Q: The target is an endospore appendages core domain-containing protein from Paenibacillaceae: MSCYSSKSDVCCPISCAGIELIPKQLILIKRCTPIRNPCDDATVATLFTTEISTTSSQLPKGIITIVNTSTDCTMDVNVTENGNAAVPYTVLAQSSINIEVNNLVLVDLTCTGPVTTDFCTGTFDADLQYSINK

The starting design is a 72-residue minibinder: QDFSDIDPEDLEEVYDIVDEATFTGPGTATFRNRVEFPDDDGDVYTLDLANTLSGDPGQTMGSRTTIYRLKQ

Folding the sequences together gives this model.
Amino acid sequence: MSCYSSKSDVCCPISCAGIELIPKQLILIKRCTPIRNPCDDATVATLFTTEISTTSSQLPKGIITIVNTSTDCTMDVNVTENGNAAVPYTVLAQSSINIEVNNLVLVDLTCTGPVTTDFCTGTFDADLQYSINK
Amino acid sequence: QDFSDIDPEDLEEVYDIVDEATFTGPGTATFRNRVEFPDDDGDVYTLDLANTLSGDPGQTMGSRTTIYRLKQ
Repeated sequence: MSCYSSKSDVCCPISCAGIELIPKQLILIKRCTPIRNPCDDATVATLFTTEISTTSSQLPKGIITIVNTSTDCTMDVNVTENGNAAVPYTVLAQSSINIEVNNLVLVDLTCTGPVTTDFCTGTFDADLQYSINK
Repeated sequence: QDFSDIDPEDLEEVYDIVDEATFTGPGTATFRNRVEFPDDDGDVYTLDLANTLSGDPGQTMGSRTTIYRLKQ
């Protein structure tokens, strides 16, 4: 067991005096969204975006999963975490990816394929948590 | 605290949101869900979620968001 101090002092177990931790409320978000987007290398699909009110500084963290069930189309996924540039991921036809995320702000994609009027298809799954300070 | 370490028995479902659209023509449907979590002191924390579905005529598309919190 450890204690905490506002001056960053290290506390001893069980007998330390220090600053009590502020209680947190843990919220779990589980989302499943179908993906259907033209393979035109232009149309953007937004799979996830979120905003917590001004009474919280926490953004969600966890695991997202993108499954591409398309025959011929590639998903070009961009994941944006707060304070960072978007990170690109490529999900080939008949493939999937699991991405660990922190402070998640946005997940979107475009699709590319040999026939621009075809659609990329699949599933977006998210298992995310928020810690909200009291 | 990490969800991977949480016993499912210790969670309670507080919201189960289904966003669904049936398309009579090609198009998109946009949903915005505001959920609120009061704390013990009566303060309210708000989470805004957005979701967009796309479909062809005759299709029904649905998205599901389930929200849990730790039991008190």

How does it sit?

A: Its fourth strand pairs with the target's backbone at L28, K30 and C32, while its third runs past target R31 and T50. Binder F3, I6 and L11 gather around target L26 and L28, and binder F37, Y45 and L47 cover target I27, I29, Y130 and I132. All structures and outcomes here are computed, with nothing measured in a lab. Each variant is compared with the reference, the best design so far.

Q: Is the Y45H variant predicted to be a stronger binder?

A: Yes, stronger, and it becomes the reference. The third-strand tyrosine lies against target T55 and I132 and hydrogen-bonds to the target's N133 backbone. Histidine gives up that bond, keeps I132 and meets target T54. Binder P38, L47 and R69 gain contacts, so the smaller ring may let its neighbours settle closer.

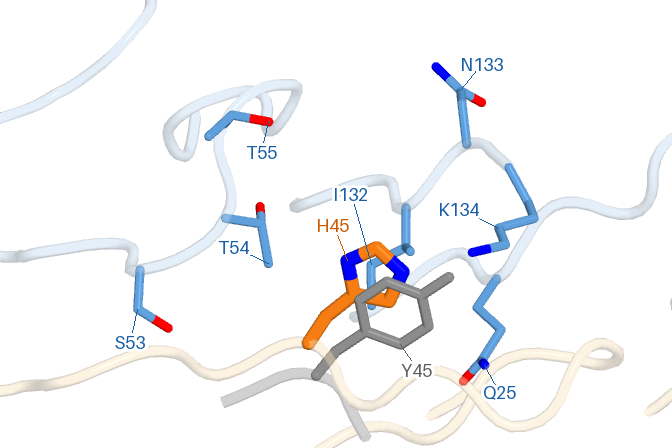
Y45H near target T54, T55 and I132, with the old side chain gray, the new one orange and target residues blue. In every panel, a dashed line is a polar contact in that particular model; the text goes by what most predictions agree on, which may be fewer bonds.

Q: Does the F37M variant hold the target as well in the model?

A: No, it holds less well. On the second strand, phenylalanine spans target I27, Y130 and I132. Methionine loses Y130, suggesting that a flexible chain fills this hydrophobic patch less well than a flat ring.

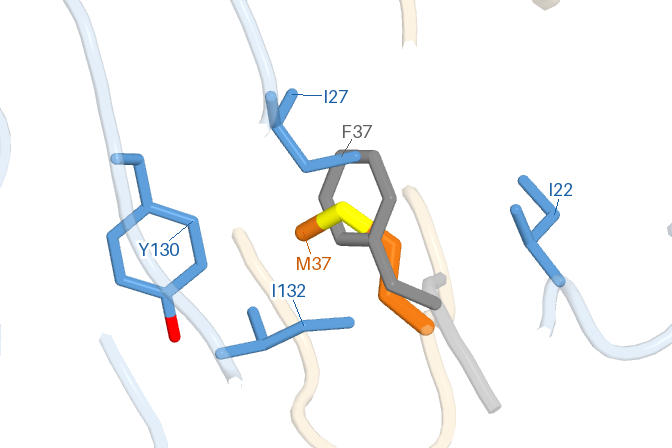
F37M near target I27, Y130 and I132, with the old binder overlaid on the new pose.

Q: True or false: R64E would boost predicted affinity.

A: False; it stays about level, and the reference stands. Both residues pair with target C32 through the backbone, which likely explains the tolerance for reversed charge. Glutamate's added hydrogen bond to the target's S2 backbone brings no clear benefit.

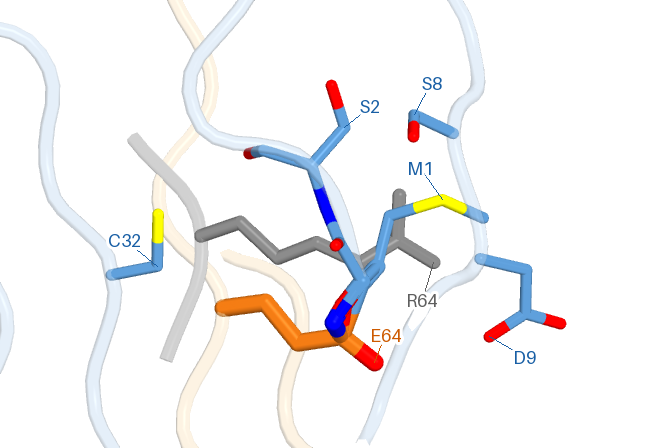
R64E with target S2 and C32.

Q: True or false: N51H would cost some predicted binding.

A: False; it gains, and H51 is carried forward. The third-strand asparagine only rests against target R31. Histidine also hydrogen-bonds to it and reaches target L47. A compact polar ring seems to suit this mixed surface, despite some contacts lost nearby.

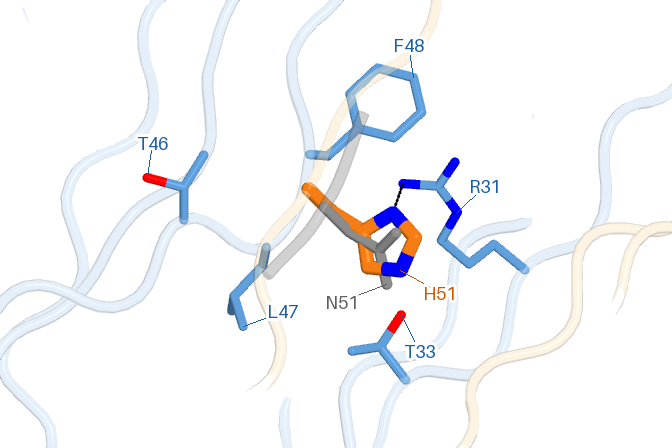
N51H beside target R31 and L47.

Q: Do Q1E and P38V together help or harm predicted binding?

A: They harm it. The binder's first residue hardly meets the target in either form. At the second strand's position 38, valine loses proline's backbone hydrogen bond to target Q25. That is a plausible cause, but neither replacement is tested alone.

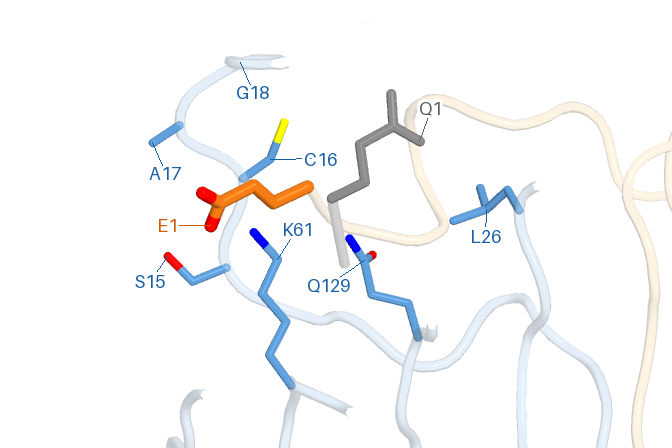
Q1E with target S15, L26 and Q129.

Q: Could H51Q with T66E strengthen the modelled binding?

A: No, it stays about level, so neither is kept. Glutamine still leans on target R31, but loses target L47 and moves its hydrogen bond from R31 to target T33, perhaps an even trade. Binder position 66 retains its backbone pairing with target K30.

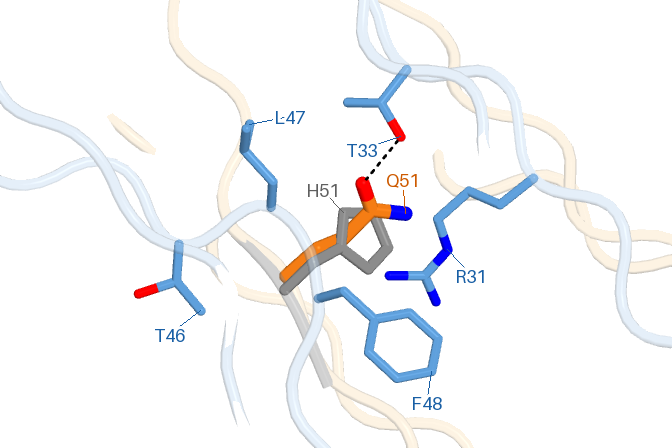
H51Q among target R31, T33 and L47.

Q: Is the G62Y and R69S variant a stronger binder in the predictions?

A: No, it is far weaker. Both sit on the fourth strand. Position 62 only grazes target P34 either way, while serine gives up arginine's packing against target Q25 and I27. That loss may matter, though a bulky replacement for glycine could also disturb the strand.

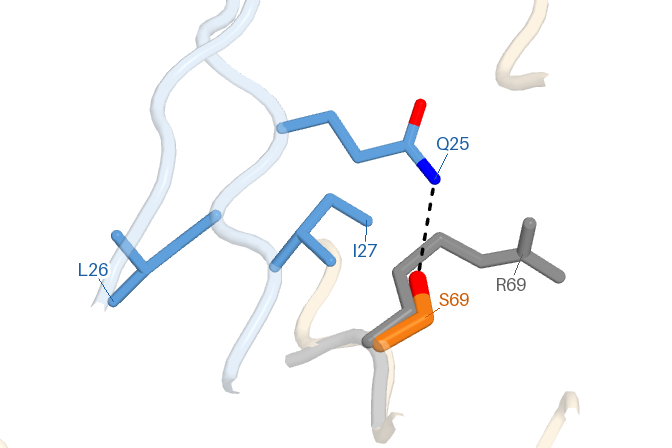
R69S opposite target Q25, L26 and I27.

Q: Is D56F expected to hold on as well as the reference?

A: Yes, about as well, though it is not adopted. The loop aspartate forms a salt bridge with target R36 and touches target F119. Phenylalanine lies against both, so the bridge appears replaceable.

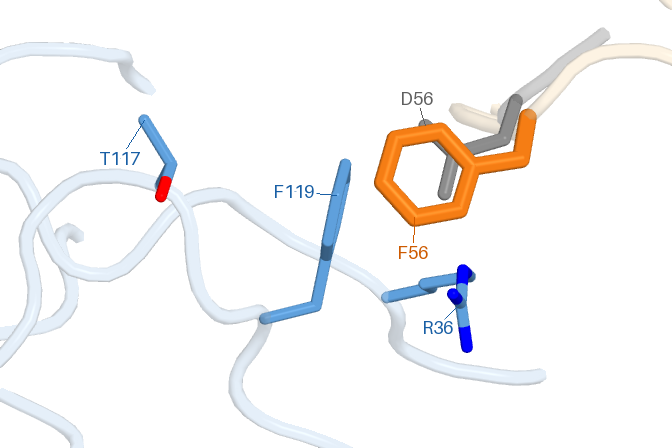
D56F near target R36 and F119.

Q: True or false: H51Y with D56Y would raise computed affinity.

A: False; it falls. Y51 keeps target R31 and L47 and adds target T33, but loses the hydrogen bond to R31. Y56 trades the salt bridge for packing, much as phenylalanine does harmlessly. That casts suspicion on the larger ring at 51, without proving it responsible.

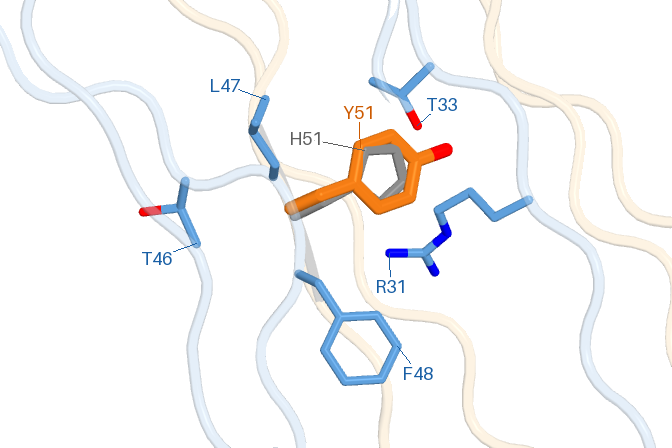
H51Y with target R31, T33 and L47.

Q: True or false: P26E with A50G would lose predicted binding.

A: False; it gains, and both enter the reference. The loop proline has no steady contact, and glutamate just brushes target F119. On the third strand, glycine keeps alanine's backbone pairing with target T49 and adds a backbone hydrogen bond to target R31. Losing the methyl may ease that approach, but the credit cannot be divided.

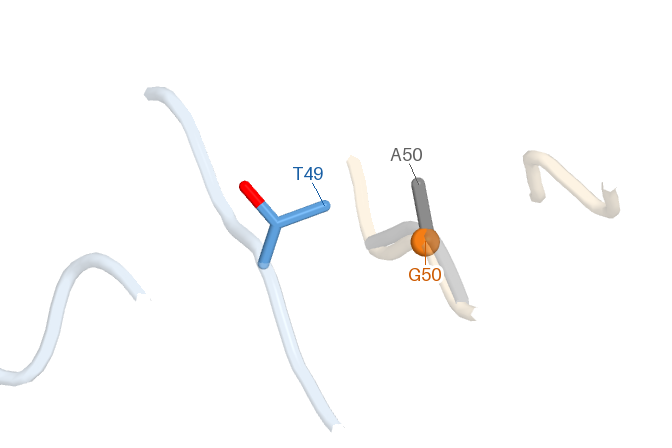
A50G beside target T49.

Q: In the model, do T65W and L70W help or harm?

A: They harm binding. On the fourth strand, W65 exchanges threonine's hydrogen bond to target R31 for packing on target I29, R31 and F48. W70 keeps leucine's contacts with target L26. Binder G50 also loses its bond to R31, so the added bulk may disrupt the polar contacts there.

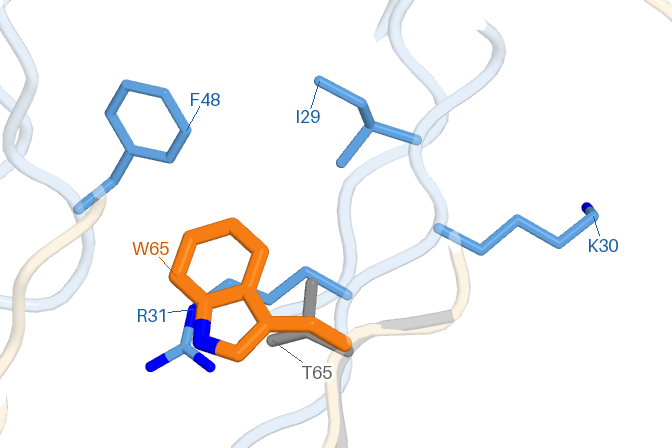
T65W among target I29, R31 and F48.

Q: Could T52H with R64Y boost predicted binding?

A: No, it likely reduces it. Both keep their backbone pairing, with target T46 and C32 respectively. Histidine, however, replaces threonine's extra hydrogen bond to the T46 backbone with packing, and binder Q59 loses its bond to target R36. Either replacement could be responsible.

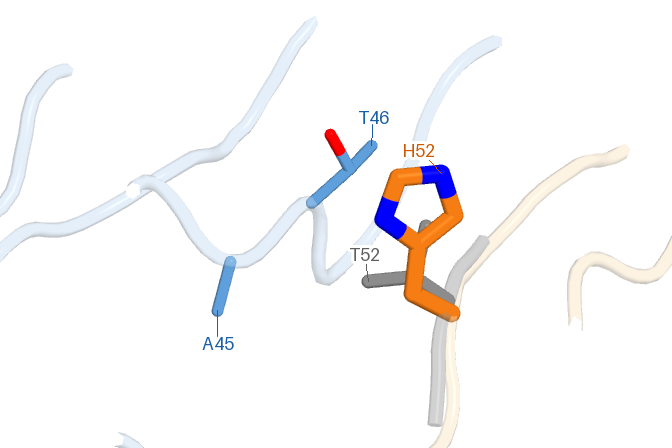
T52H next to target A45 and T46.

Q: Is the T66K variant computed to bind more strongly?

A: No, about the same, so the reference stays. Threonine and lysine both meet target K30 through the backbone, which probably leaves the side chain little to do.

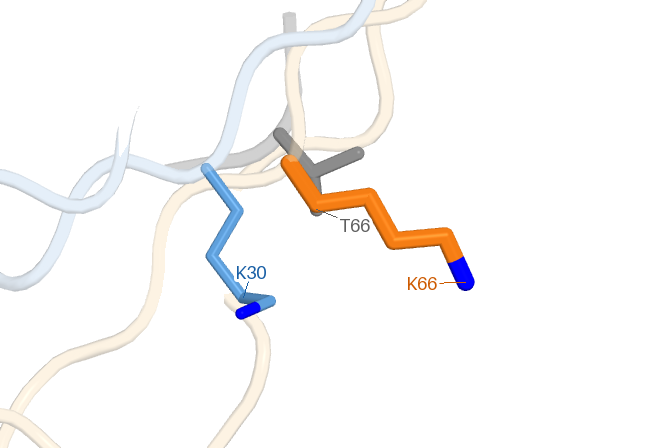
T66K opposite target K30.

Q: Does the F3Y and T66D variant keep its predicted grip?

A: Yes, about as well, but neither is kept. In the binder's opening loop, tyrosine retains target L28 and Q129, trades target D127 and L128 for L26, and hydrogen-bonds to Q129. These shifts may balance out. D66 preserves the backbone pairing with target K30.

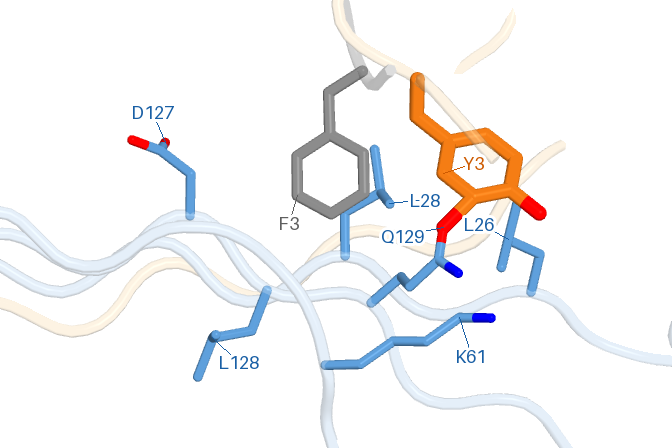
F3Y near target L26, L28 and Q129.

Q: True or false: D56A with T66K would boost modelled affinity.

A: True, it rises, and this becomes the reference. K66 pairs with target K30 as before and is neutral alone, which points to D56A, at least in this combination. Alanine gives up the salt bridge to target R36 and the contact with target F119. Binder E26 takes over both, and binder S54 hydrogen-bonds to R36. A small residue may leave them room that phenylalanine would not.

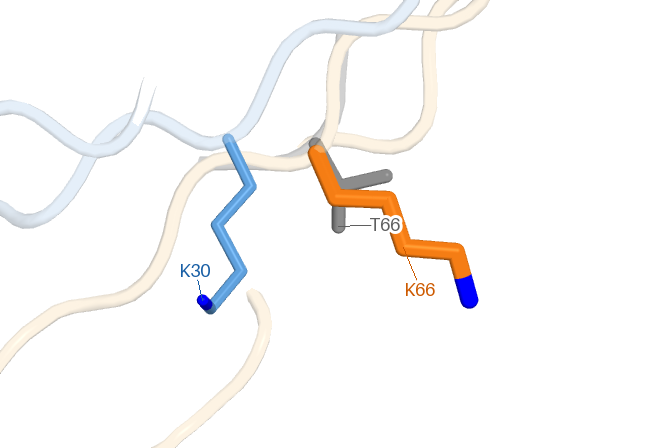
T66K with target K30.

Q: True or false: F37Y would cost predicted binding.

A: True, a great deal is lost. Tyrosine keeps target I27 and I132 but, like methionine, loses target Y130. Binder R69 also comes away from I27. The hydroxyl probably fits poorly in this snug hydrophobic site.

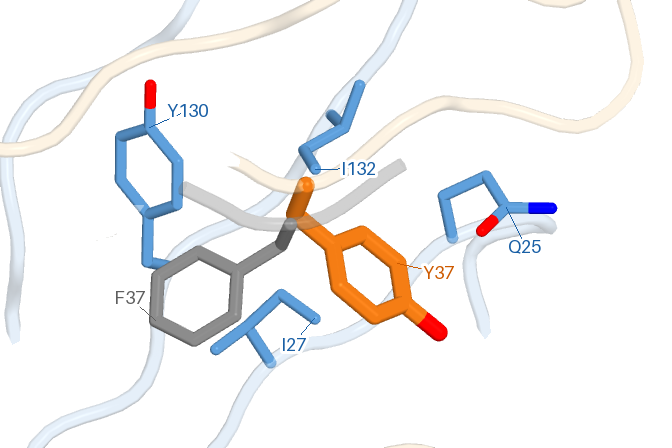
F37Y among target I27, Y130 and I132.

Q: Does R69Q help or harm in the predictions?

A: It harms. Arginine lies along target Q25 and I27, whereas glutamine only skims target L26 and I27, and binder L70 loses its backbone pairing with L26. As the serine variant also suggests, arginine's length may secure this end of the strand.

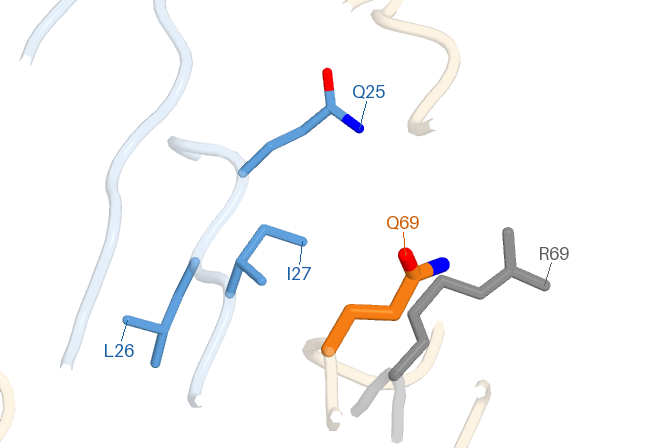
R69Q beside target Q25, L26 and I27.

Q: Could L47W strengthen the computed binding?

A: No, it likely weakens it. Tryptophan keeps the third-strand leucine's contacts with target I29 and Y130 and adds target I27, I52 and P60. But binder F37 loses Y130, and binder D48 loses its backbone bond to target T50. The large ring seems to displace its neighbours.

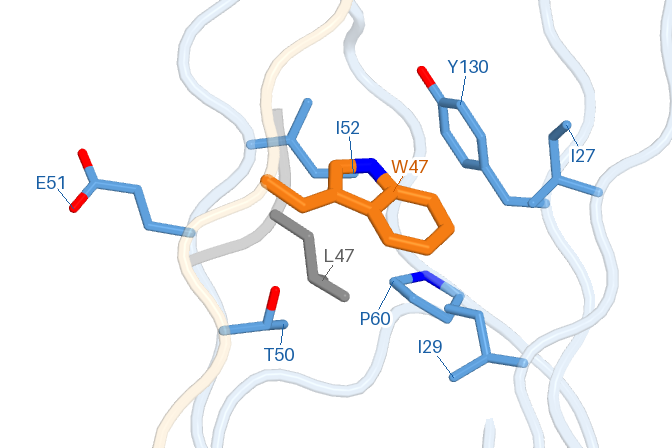
L47W among target I27, I29, I52 and Y130.

Q: Which design comes out best overall?

A: The one carrying P26E, Y45H, A50G, N51H, D56A and T66K. It is predicted to bind far better than the start, with a confidently modelled interface: QDFSDIDPEDLEEVYDIVDEATFTGEGTATFRNRVEFPDDDGDVHTLDLGHTLSGAPGQTMGSRTKIYRLKQ

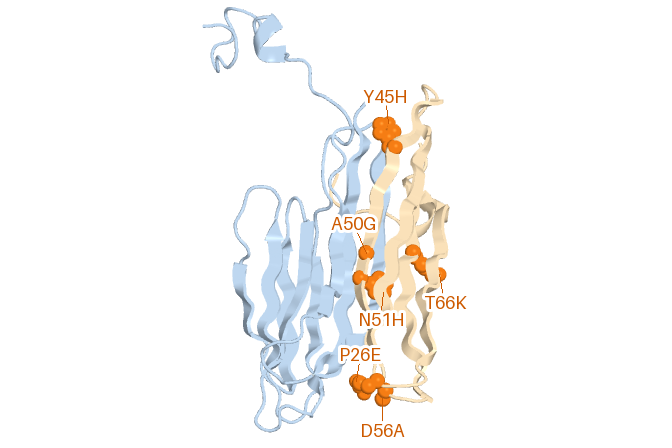
The final complex, with the target pale blue, the binder pale orange and side chains that differ from the start as orange spheres.

Q: What does this target want from a binder?

A: The predictions favor backbone pairing on two fronts: binder 64, 66, 68 and 70 with target C32, K30, L28 and L26, and binder 48, 50 and 52 with target E51, T49 and T46. Positions 64 and 66 tolerate either charge.

The target's hydrophobic patch at I27, I29, Y130 and I132 is best served by binder F37 and L47, with a compact histidine at 45 and a long arginine at 69. Binder position 3 accepts phenylalanine or tyrosine. Around target R31, the favored set is binder G50, T65 and a modest polar residue at 51, such as histidine. Target R36 is best met by binder E26 and S54, with a small residue at 56.

The predictions argue against methionine or tyrosine at binder position 37, a shorter side chain at 69 and tryptophan at 47. Large rings at 51, 52, 62, 64, 65 and 70 are also suspect, though they appear only in paired replacements.